# Mutating an antibody Fv against a glutaredoxin family protein

The target is a glutaredoxin family protein from Planctomycetia.

Target sequence: MNVVIYTRNGCHLCEDAEALVRAHGLTPRMVDVDADAALCEQFNTCVPVVEIDGKIRFRGRVEPVLLRRLLQASGR

Starting Fv, numbered sequentially along each chain: VH: QVQLVQSGAEVKKPGSSVKVSCKASGGTYDIDASSWVRQAPGQGLEYLGYIIPDLDIENYNEKFKGRVTITADKSTSTAYMELSSLRSEDTAVYYCAREYFDTFNPKDYVAVWGQGTMVTVSS VL: DVVMTQSPLSLPVTLGQPASISCRSSQSLLDVDGSNYLNWFQQRPGQSPRRLIYKASNRASGVPDRFSGSGSGTDFTLKISRVEAEDVGVYYCMQNLYLPPTFGQGTKLEIK

Co-folded model of the target and the binder:
């Protein structure tokens, strides 16, 4: 399972999303949207964005119940 | 406040199917998680399954062995539960329930239940 | 399936007195986020179930503060500090960590 979290410096929701994903035993790749003009344009003020296996699954707060249901559906 | 209104009571013959609707009104029309639960007369609660449309996932209690199908139409804020190959043991009140999650206030966890739909299966 | 066991199944209570309902799960309901995924529902006579408590101890919106939930892991308790006439009904615990979600048998609360 490939997890990418698009983040920005000083984003508390992004830190929460990272911690939750790591608590499930996953290692997310953290991508700073401000280091890439195209990503900044794409996501603008809407971080975190959580991409799982190439598909955006969450925008904003990652709700633990919804993440758990998604992981269960994938066999975890 | 969100209210869930279910379709009316139904009387069905064994072997037929029933489809119960559950429409949200008085609030948001999003469907974060939609669940279905039933209660036979004088009995406890039994979980049928759920759908989470934004994640493209659904799960069904294996007890029903593919007789249950849950769908959602976000444009009308309506969820549906269909139960096929009906038996007299399926006589029950069928409830829909929805969960709404606030991305800015995680403690405002909202769960709402519909009024219930009586389905009677008899010859 | 995770088995949820409630005790007692019948609970006659005098108005104004406390009530306590126990719920035990066959598996721990503590998840990786530190939360226990145990809910309490109230079903008044002739009505739909209503959520009282989520994540073991959090009151749902609009639920009076005389209702409280506690516990962790496999053992959980719902307490009503002072029972009122409107509290008559059946109380269910439910786990929603494991699939399928499962309910306890219910506890019928009556005024004696």
């Amino acid at each position: 399972m490939n997890v990418v979290i698009y983040t920005r410096n000083g984003c508390h929701l992004c830190e929460d999303a990272e911690a939750l994903v790591r608590a499930h035993g996953l290692t997310p790749r953290m991508v700073d949207v401000d280091a890439d003009a195209a990503l900044c344009e794409q996501f603008n003020t809407c971080v975190p964005v959580v991409e799982i296996d190439g598909k955006i699954r969450f925008r904003g707060r990652v709700e633990p119940v919804l993440l758990r249901r998604l992981l269960q559906a994938s066999g975890r | 406040q969100v209210q869930l209104v279910q379709s009316g009571a139904e009387v069905k013959k064994p072997g037929s199917s029933v489809k119960v609707s559950c429409k949200a009104s008085g609030g948001t029309y999003d469907i974060d998680a939609s669940s279905w639960v039933r209660q036979a007369p004088g009995q406890g609660l039994e979980y049928l399954g759920y759908i989470i449309p934004d994640l493209d996932i659904e799960n069904y209690n294996e007890k029903f062995k593919g007789r249950v199908t849950i769908t959602a139409d976000k444009s009308t804020s309506t969820a549906y539960m269909e139960l096929s190959s009906l038996r007299s043991e399926d006589t029950a009140v069928y409830y829909c329930a929805r969960e709404y999650f606030d991305t800015f206030n995680p403690k405002d966890y909202v769960a709402v239940w519909g009024q219930g739909t009586m389905v009677t299966v008899s010859s | 399936d995770v088995v949820m066991t409630q005790s007692p199944l019948s609970l006659p209570v005098t108005l104004g007195q406390p009530a306590s309902i126990s719920c035990r799960s066959s598996q721990s309901l503590l998840d990786v986020d530190g939360s226990n995924y145990l809910n309490w529902f109230q079903q008044r006579p002739g009505q739909s179930p209503r959520r009282l408590i989520y994540k073991a101890s959090n009151r749902a919106s609009g639920v009076p503060d005389r209702f409280s939930g506690s516990g962790s892991g496999t053992d959980f308790t719902l307490k009503i500090s002072r029972v009122e006439a409107e509290d008559v009904g059946v109380y269910y615990c439910m786990q929603n960590l494991y699939l399928p979600p499962t309910f306890g048998q219910g506890t019928k609360l009556e005024i004696k």

Every structure here is predicted, and every binding outcome is computed from those models rather than measured.

1. The first step mutates A to I at position 33 of VH, in CDR-H1, where the alanine makes no steady contact with the target. The predicted effect on affinity is beneficial, and this design becomes the parent, the one on which further mutations are built and against which they are judged. VH I33 reaches target L66, so the larger side chain probably helps by burying a hydrophobic spot on that helix. The gain comes despite the loss of contacts between VH D56 and target K55 and between VL Y37 and target V65.

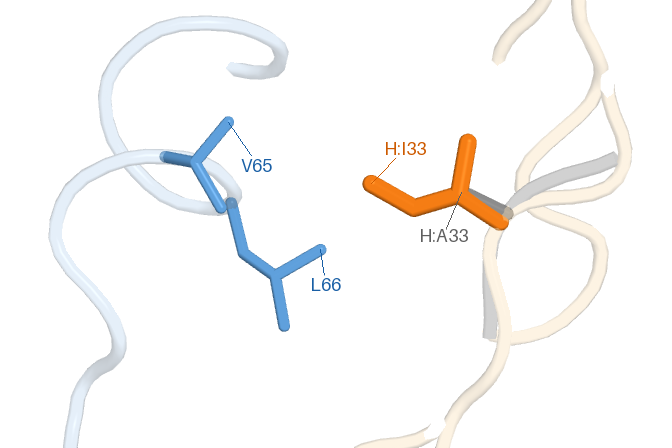
VH A to I at position 33 near target V65 and L66, with the old side chain gray, the new one orange and target residues blue. Only one of the repeated predictions is pictured each time, with dashes for its possible hydrogen bonds; some don't hold up in repeat predictions, and the text doesn't count them.

2. Next is F to L at position 101 of VH, in CDR-H3, whose ring lies against target E63, V65 and L66. Compared with the parent, this mutation is predicted to produce looser binding, and it is dropped. The leucine retains only target E63, and the loop also loses a hydrogen bond from VH T103 to the backbone of target R59. Leucine is hydrophobic too, but it seems too small to cover the surface that the ring spans.

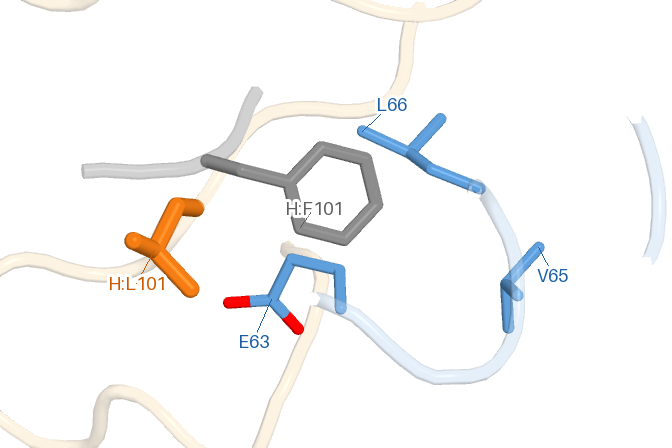
VH F to L at position 101, with target E63, V65 and L66.

3. We now look at F to Y at position 101 of VH, with D to Q at position 31 and L to Q at position 97 of VL. In the parent, VH F101 covers the patch just described, and VL D31 in CDR-L1 forms a salt bridge with target R68. VL L97 in CDR-L3 touches that arginine and has a backbone hydrogen bond to target Q72. The predicted call is reduced binding, so the parent stays. VH Y101 holds target E63 and L66, and VL Q97 keeps the backbone bond, but neither glutamine engages target R68 well. The neglected arginine is a plausible cause, although the mutations are not tested separately.

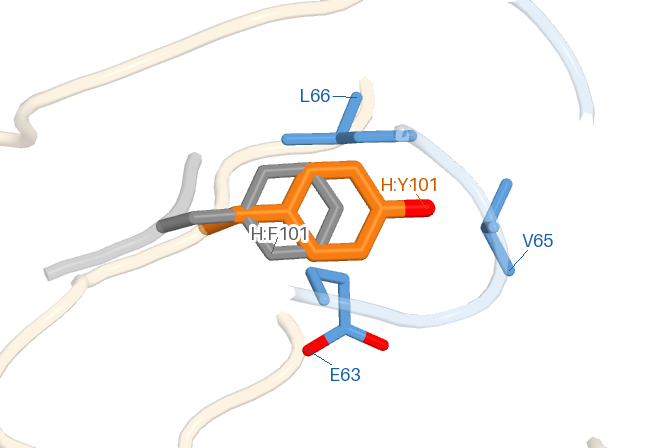
VH F to Y at position 101, with target E63, V65 and L66.

4. This step combines F to V at position 104 of VH with D to W at position 31 and N to Q at position 96 of VL. VH F104 in CDR-H3 rests on target C46, R59 and G60, VL D31 pairs with target R68, and VL N96 in CDR-L3 has a backbone hydrogen bond to target R69. Predicted binding drops sharply, and the set is discarded. The Fv cannot be placed reliably on the target, so there are no new contacts to explain the result.

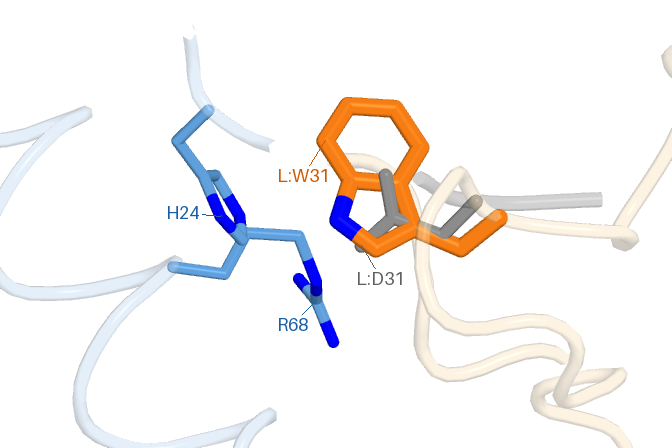
VL D to W at position 31, with target H24 and R68.

5. In VH we take I to Y at position 52, L to I at position 55 and P to S at position 106. In CDR-H2, VH I52 touches target L66 and R69, while VH L55 meets target F58 and has a backbone hydrogen bond to target R57. VH P106 in CDR-H3 leans on target R61. The expected effect on affinity is strongly detrimental, and the parent is kept. Again no trustworthy binding geometry emerges, so crowding in CDR-H2 or a more flexible CDR-H3 can only be guessed at.

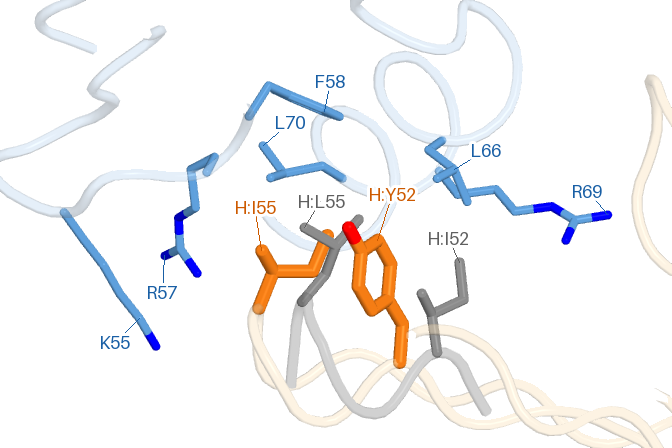
VH I to Y at position 52 and L to I at position 55, with target residues including R57, F58, L66 and R69.

6. Consider I to L at position 57 of VH, a CDR-H2 residue lying along R69, L70 and A73 of the target helix. Compared with the parent, it produces about equivalent computed binding and is not carried forward. The leucine keeps target R69 and L70 but no longer reaches A73. A hydrophobic side chain of the same size apparently does much the same job here.

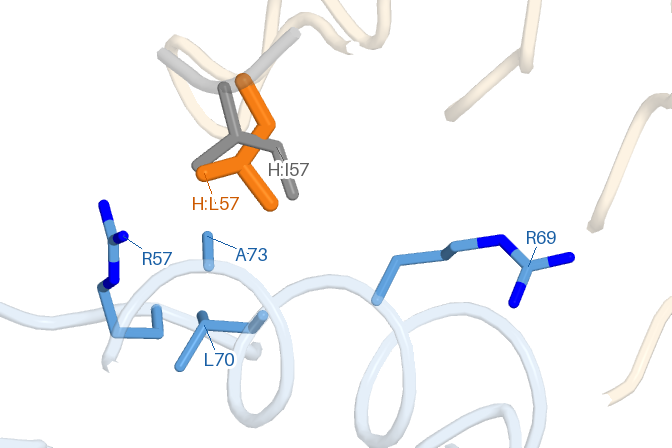
VH I to L at position 57, with target R57, R69, L70 and A73.

7. We turn to V to L at position 32 of VL, in CDR-L1, where valine sits against the helical target residues A23 and H24. The prediction is greatly reduced binding, so valine stays. Leucine touches the same residues, and VL K55 even gains a salt bridge with target E63. These contacts do not explain the loss, though the site may have little room for a longer side chain.

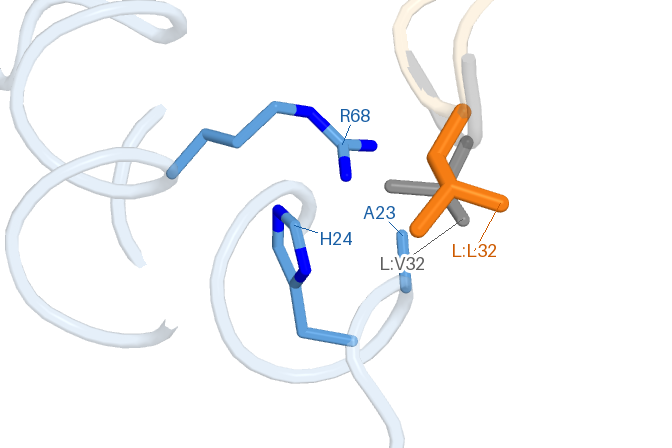
VL V to L at position 32, with target A23, H24 and R68.

8. This step pairs F to Y at position 101 with D to A at position 108, both in CDR-H3 of VH. The phenylalanine contacts target E63, V65 and L66, while the aspartate has no lasting target contact. Predicted binding rises, and this design becomes the parent. VH Y101 lies against target E63 and L66, VL Y37 picks up target V65, and VH F104 trades target R59 for L13. VH A108 stays off the target. Either mutation could be responsible, but tyrosine is evidently tolerated, which casts suspicion on the VL mutations of step 3.

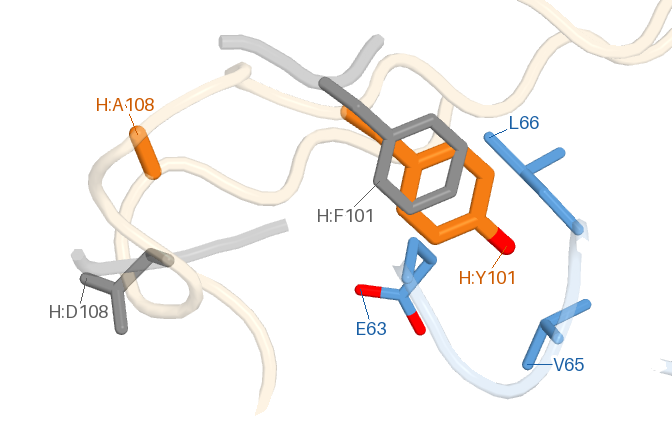
VH F to Y at position 101 and D to A at position 108, with target E63, V65 and L66.

9. In the same loop comes D to N at position 102 of VH, where the aspartate only grazes target R61. Essentially no effect on affinity is expected, and the parent is unchanged. The asparagine has no steady target contact, and VL K55 now lies near the like-charged target R61. An acid so loosely engaged probably contributes little.

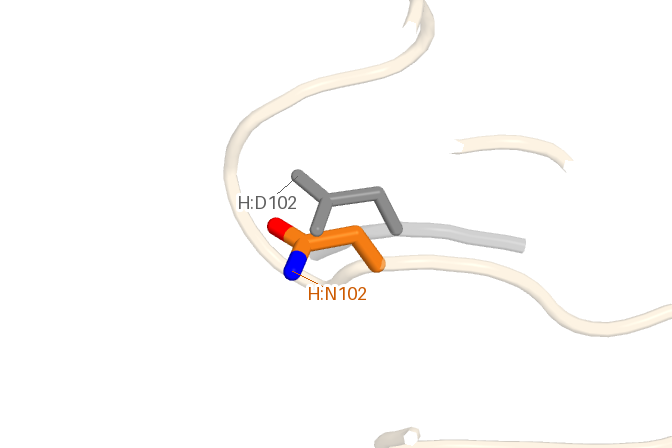
VH D to N at position 102, with no target residue close enough to draw.

10. Here VH receives D to N at position 30 in CDR-H1, D to Q at position 54 in CDR-H2 and Y to F at position 100 in CDR-H3. None of the old residues consistently touches the target. Compared with the parent, the set produces tighter modelled binding, and all three are carried forward. The new residues make no steady contact either. However, VH T103 regains its hydrogen bond to the backbone of target R59, and VH F104 leaves target L13 for C46 and R59, while some contact with target V65 and L66 is lost. The benefit is presumably indirect, through loop shape or charge, and cannot be assigned to one mutation.

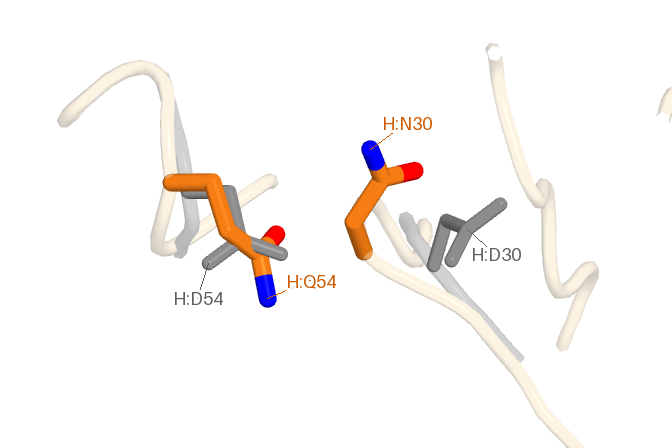
VH D to N at position 30 and D to Q at position 54, with no target residue close enough to draw.

11. We look next at L to K at position 55 of VH and L to V at position 97 of VL. VH L55 lies on the target strand at R57 and F58, and VL L97 has backbone hydrogen bonds to target R69 and Q72. The predicted call is much weaker binding, and neither is kept. The lysine still touches target F58 and hydrogen bonds to the backbone of R57, while the valine loses the bond to target R69. A positive charge may be unwelcome beside target K55 and R57, though the valine could share the blame.

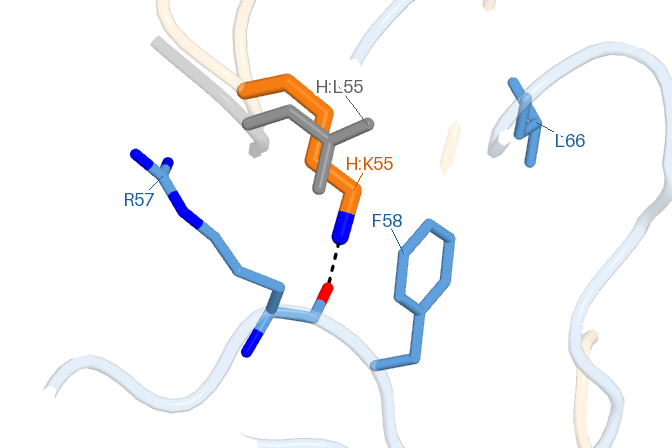
VH L to K at position 55, with target R57, F58 and L66.

12. Now F to N at position 104 of VH joins D to Y at position 31 and N to D at position 96 of VL. The old residues contact the target as in step 4. Computed binding drops, so the parent stands. VH N104 lets go of the target, VL Y31 touches target R68 and hydrogen bonds to H24, and VL D96 has backbone hydrogen bonds to target R68 and R69. The added hydrogen bonds seem not to repay the loss of aromatic packing in CDR-H3 and of the salt bridge.

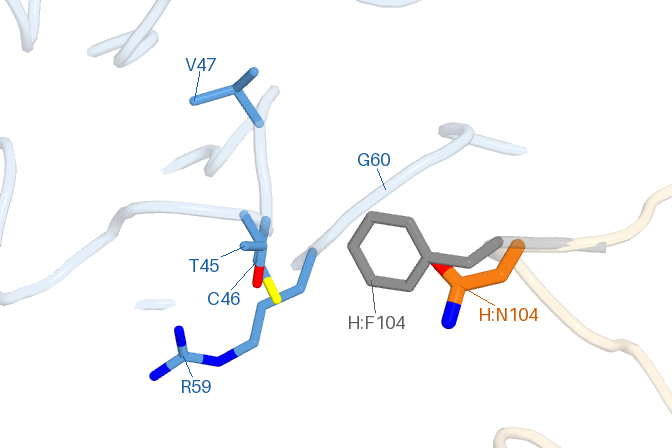
VH F to N at position 104, with target T45, C46, V47, R59 and G60.

13. This step makes L to M at position 55, I to T at position 57 and Y to P at position 101, all in VH. The leucine contacts target R57 and F58, the isoleucine target R69, L70 and A73, and the tyrosine target E63 and L66. The predicted effect on affinity is severely detrimental, and the set is dropped. Methionine extends to target L66 and L70, but threonine only skims the helix and proline keeps just target L66. Reduced coverage of the helix is a likely cause, and proline may also distort CDR-H3.

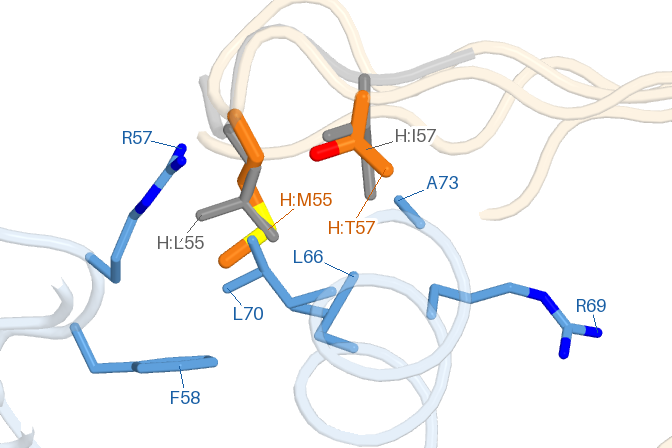
VH L to M at position 55 and I to T at position 57, with target R57, F58, L66, R69, L70 and A73.

14. Next, I to L at position 52 of VH accompanies D to L at position 31 and L to V at position 99 of VL. VH I52 touches target R69, VL D31 pairs with target R68, and VL L99 in CDR-L3 lies against target R69 and Q72. Compared with the parent, this produces far looser predicted binding and is discarded. VL L31 touches target P64 and R68 but cannot form a salt bridge. VH L52 and VL V99 hardly reach the target, and VL L97 loses its backbone hydrogen bonds. Together the mutations appear to undo much of the hold on target R68 and R69.

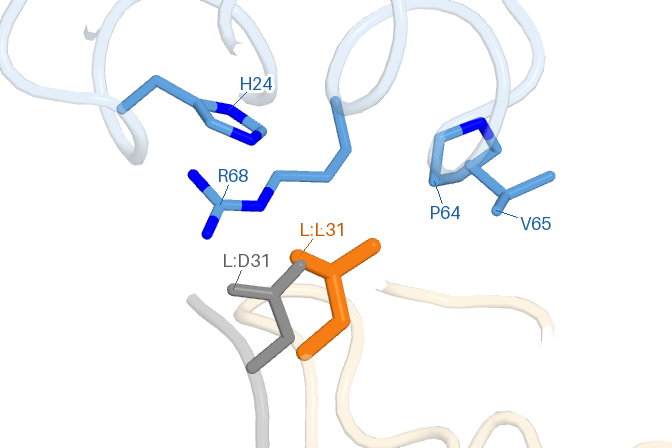
VL D to L at position 31, with target H24, P64, V65 and R68.

15. We examine Q to E at position 54, A to D at position 108 and A to S at position 111, all VH loop positions without steady target contact. The prediction is about the same binding, so the parent remains. The new residues also stay off the interface. Restoring VH D108 at no evident cost hints that the tyrosine mattered more in step 8, although the accompanying mutations leave that uncertain.

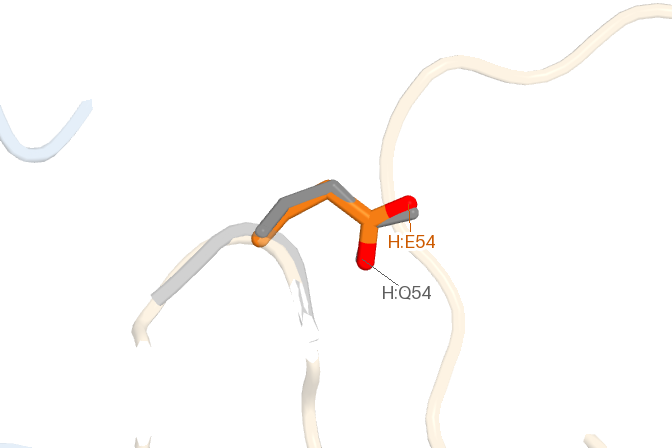
VH Q to E at position 54, with no target residue close enough to draw.

16. In CDR-H2 of VH we take Y to E at position 50 and D to V at position 56. The tyrosine rests against target R69, and in this parent the aspartate again forms a salt bridge with target K55. Modelled binding drops, and the pair is not kept. VH E50 gains a salt bridge with target R69, but VL N96 and L97 lose their backbone hydrogen bonds to that residue, and VH V56 has no steady partner. The new ion pair apparently does not make up for what is lost around it.

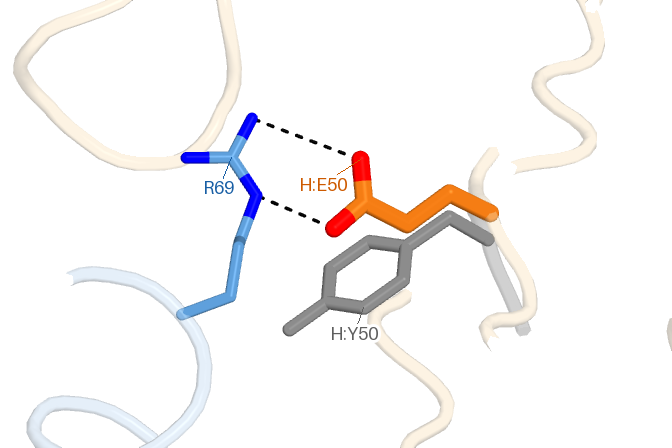
VH Y to E at position 50, with target R69.

The best design overall is the parent formed in step 10, which is predicted to bind far better than the start. Its mutations are all in VH: D to N at position 30, A to I at 33, D to Q at 54, Y to F at 100, F to Y at 101 and D to A at 108.

Final Fv: VH: QVQLVQSGAEVKKPGSSVKVSCKASGGTYNIDISSWVRQAPGQGLEYLGYIIPQLDIENYNEKFKGRVTITADKSTSTAYMELSSLRSEDTAVYYCAREFYDTFNPKAYVAVWGQGTMVTVSS VL: DVVMTQSPLSLPVTLGQPASISCRSSQSLLDVDGSNYLNWFQQRPGQSPRRLIYKASNRASGVPDRFSGSGSGTDFTLKISRVEAEDVGVYYCMQNLYLPPTFGQGTKLEIK

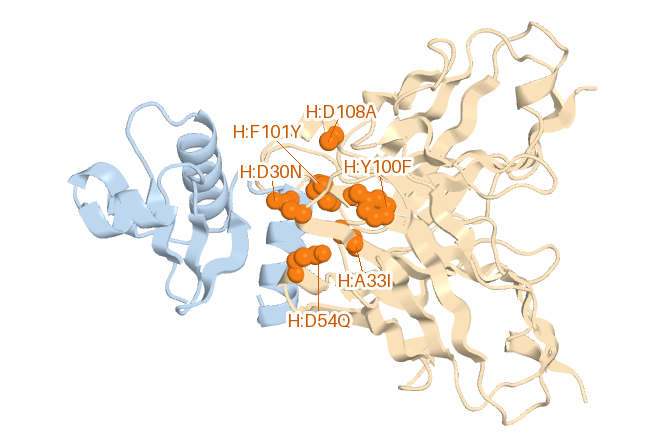
The whole final complex, with the target pale blue, the binder pale orange and the side chains that differ from the start as orange spheres.

The predictions favor a binder that covers the target's E63 to A73 stretch with hydrophobic and aromatic side chains. Target L66 is met by VH I31, an aromatic ring at VH 101 and isoleucine at VH 33, the only gain traced to a single mutation. Target R69 is surrounded by VH Y50, VH I52, VL L99 and isoleucine or leucine at VH 57, with backbone hydrogen bonds from VL N96 and L97.

Along target R57 to R61, the favored designs keep leucine at VH 55, the hydrogen bonds of VH T103, a ring at VH 104 and proline at VH 106. They also keep acids that have direct partners, VL D31 with target R68 and, less consistently, VH D56 with target K55. Most of these preferences are inferred from combined mutations, so their individual weights are uncertain.

The clearest things to avoid are leucine in place of the ring at VH 101 and leucine in place of the compact valine at VL 32. The predictions also disfavor every combination tried that replaces VL D31, VH I52, VH L55 or VH F104, whereas loop positions that do not touch the target accept change much more readily.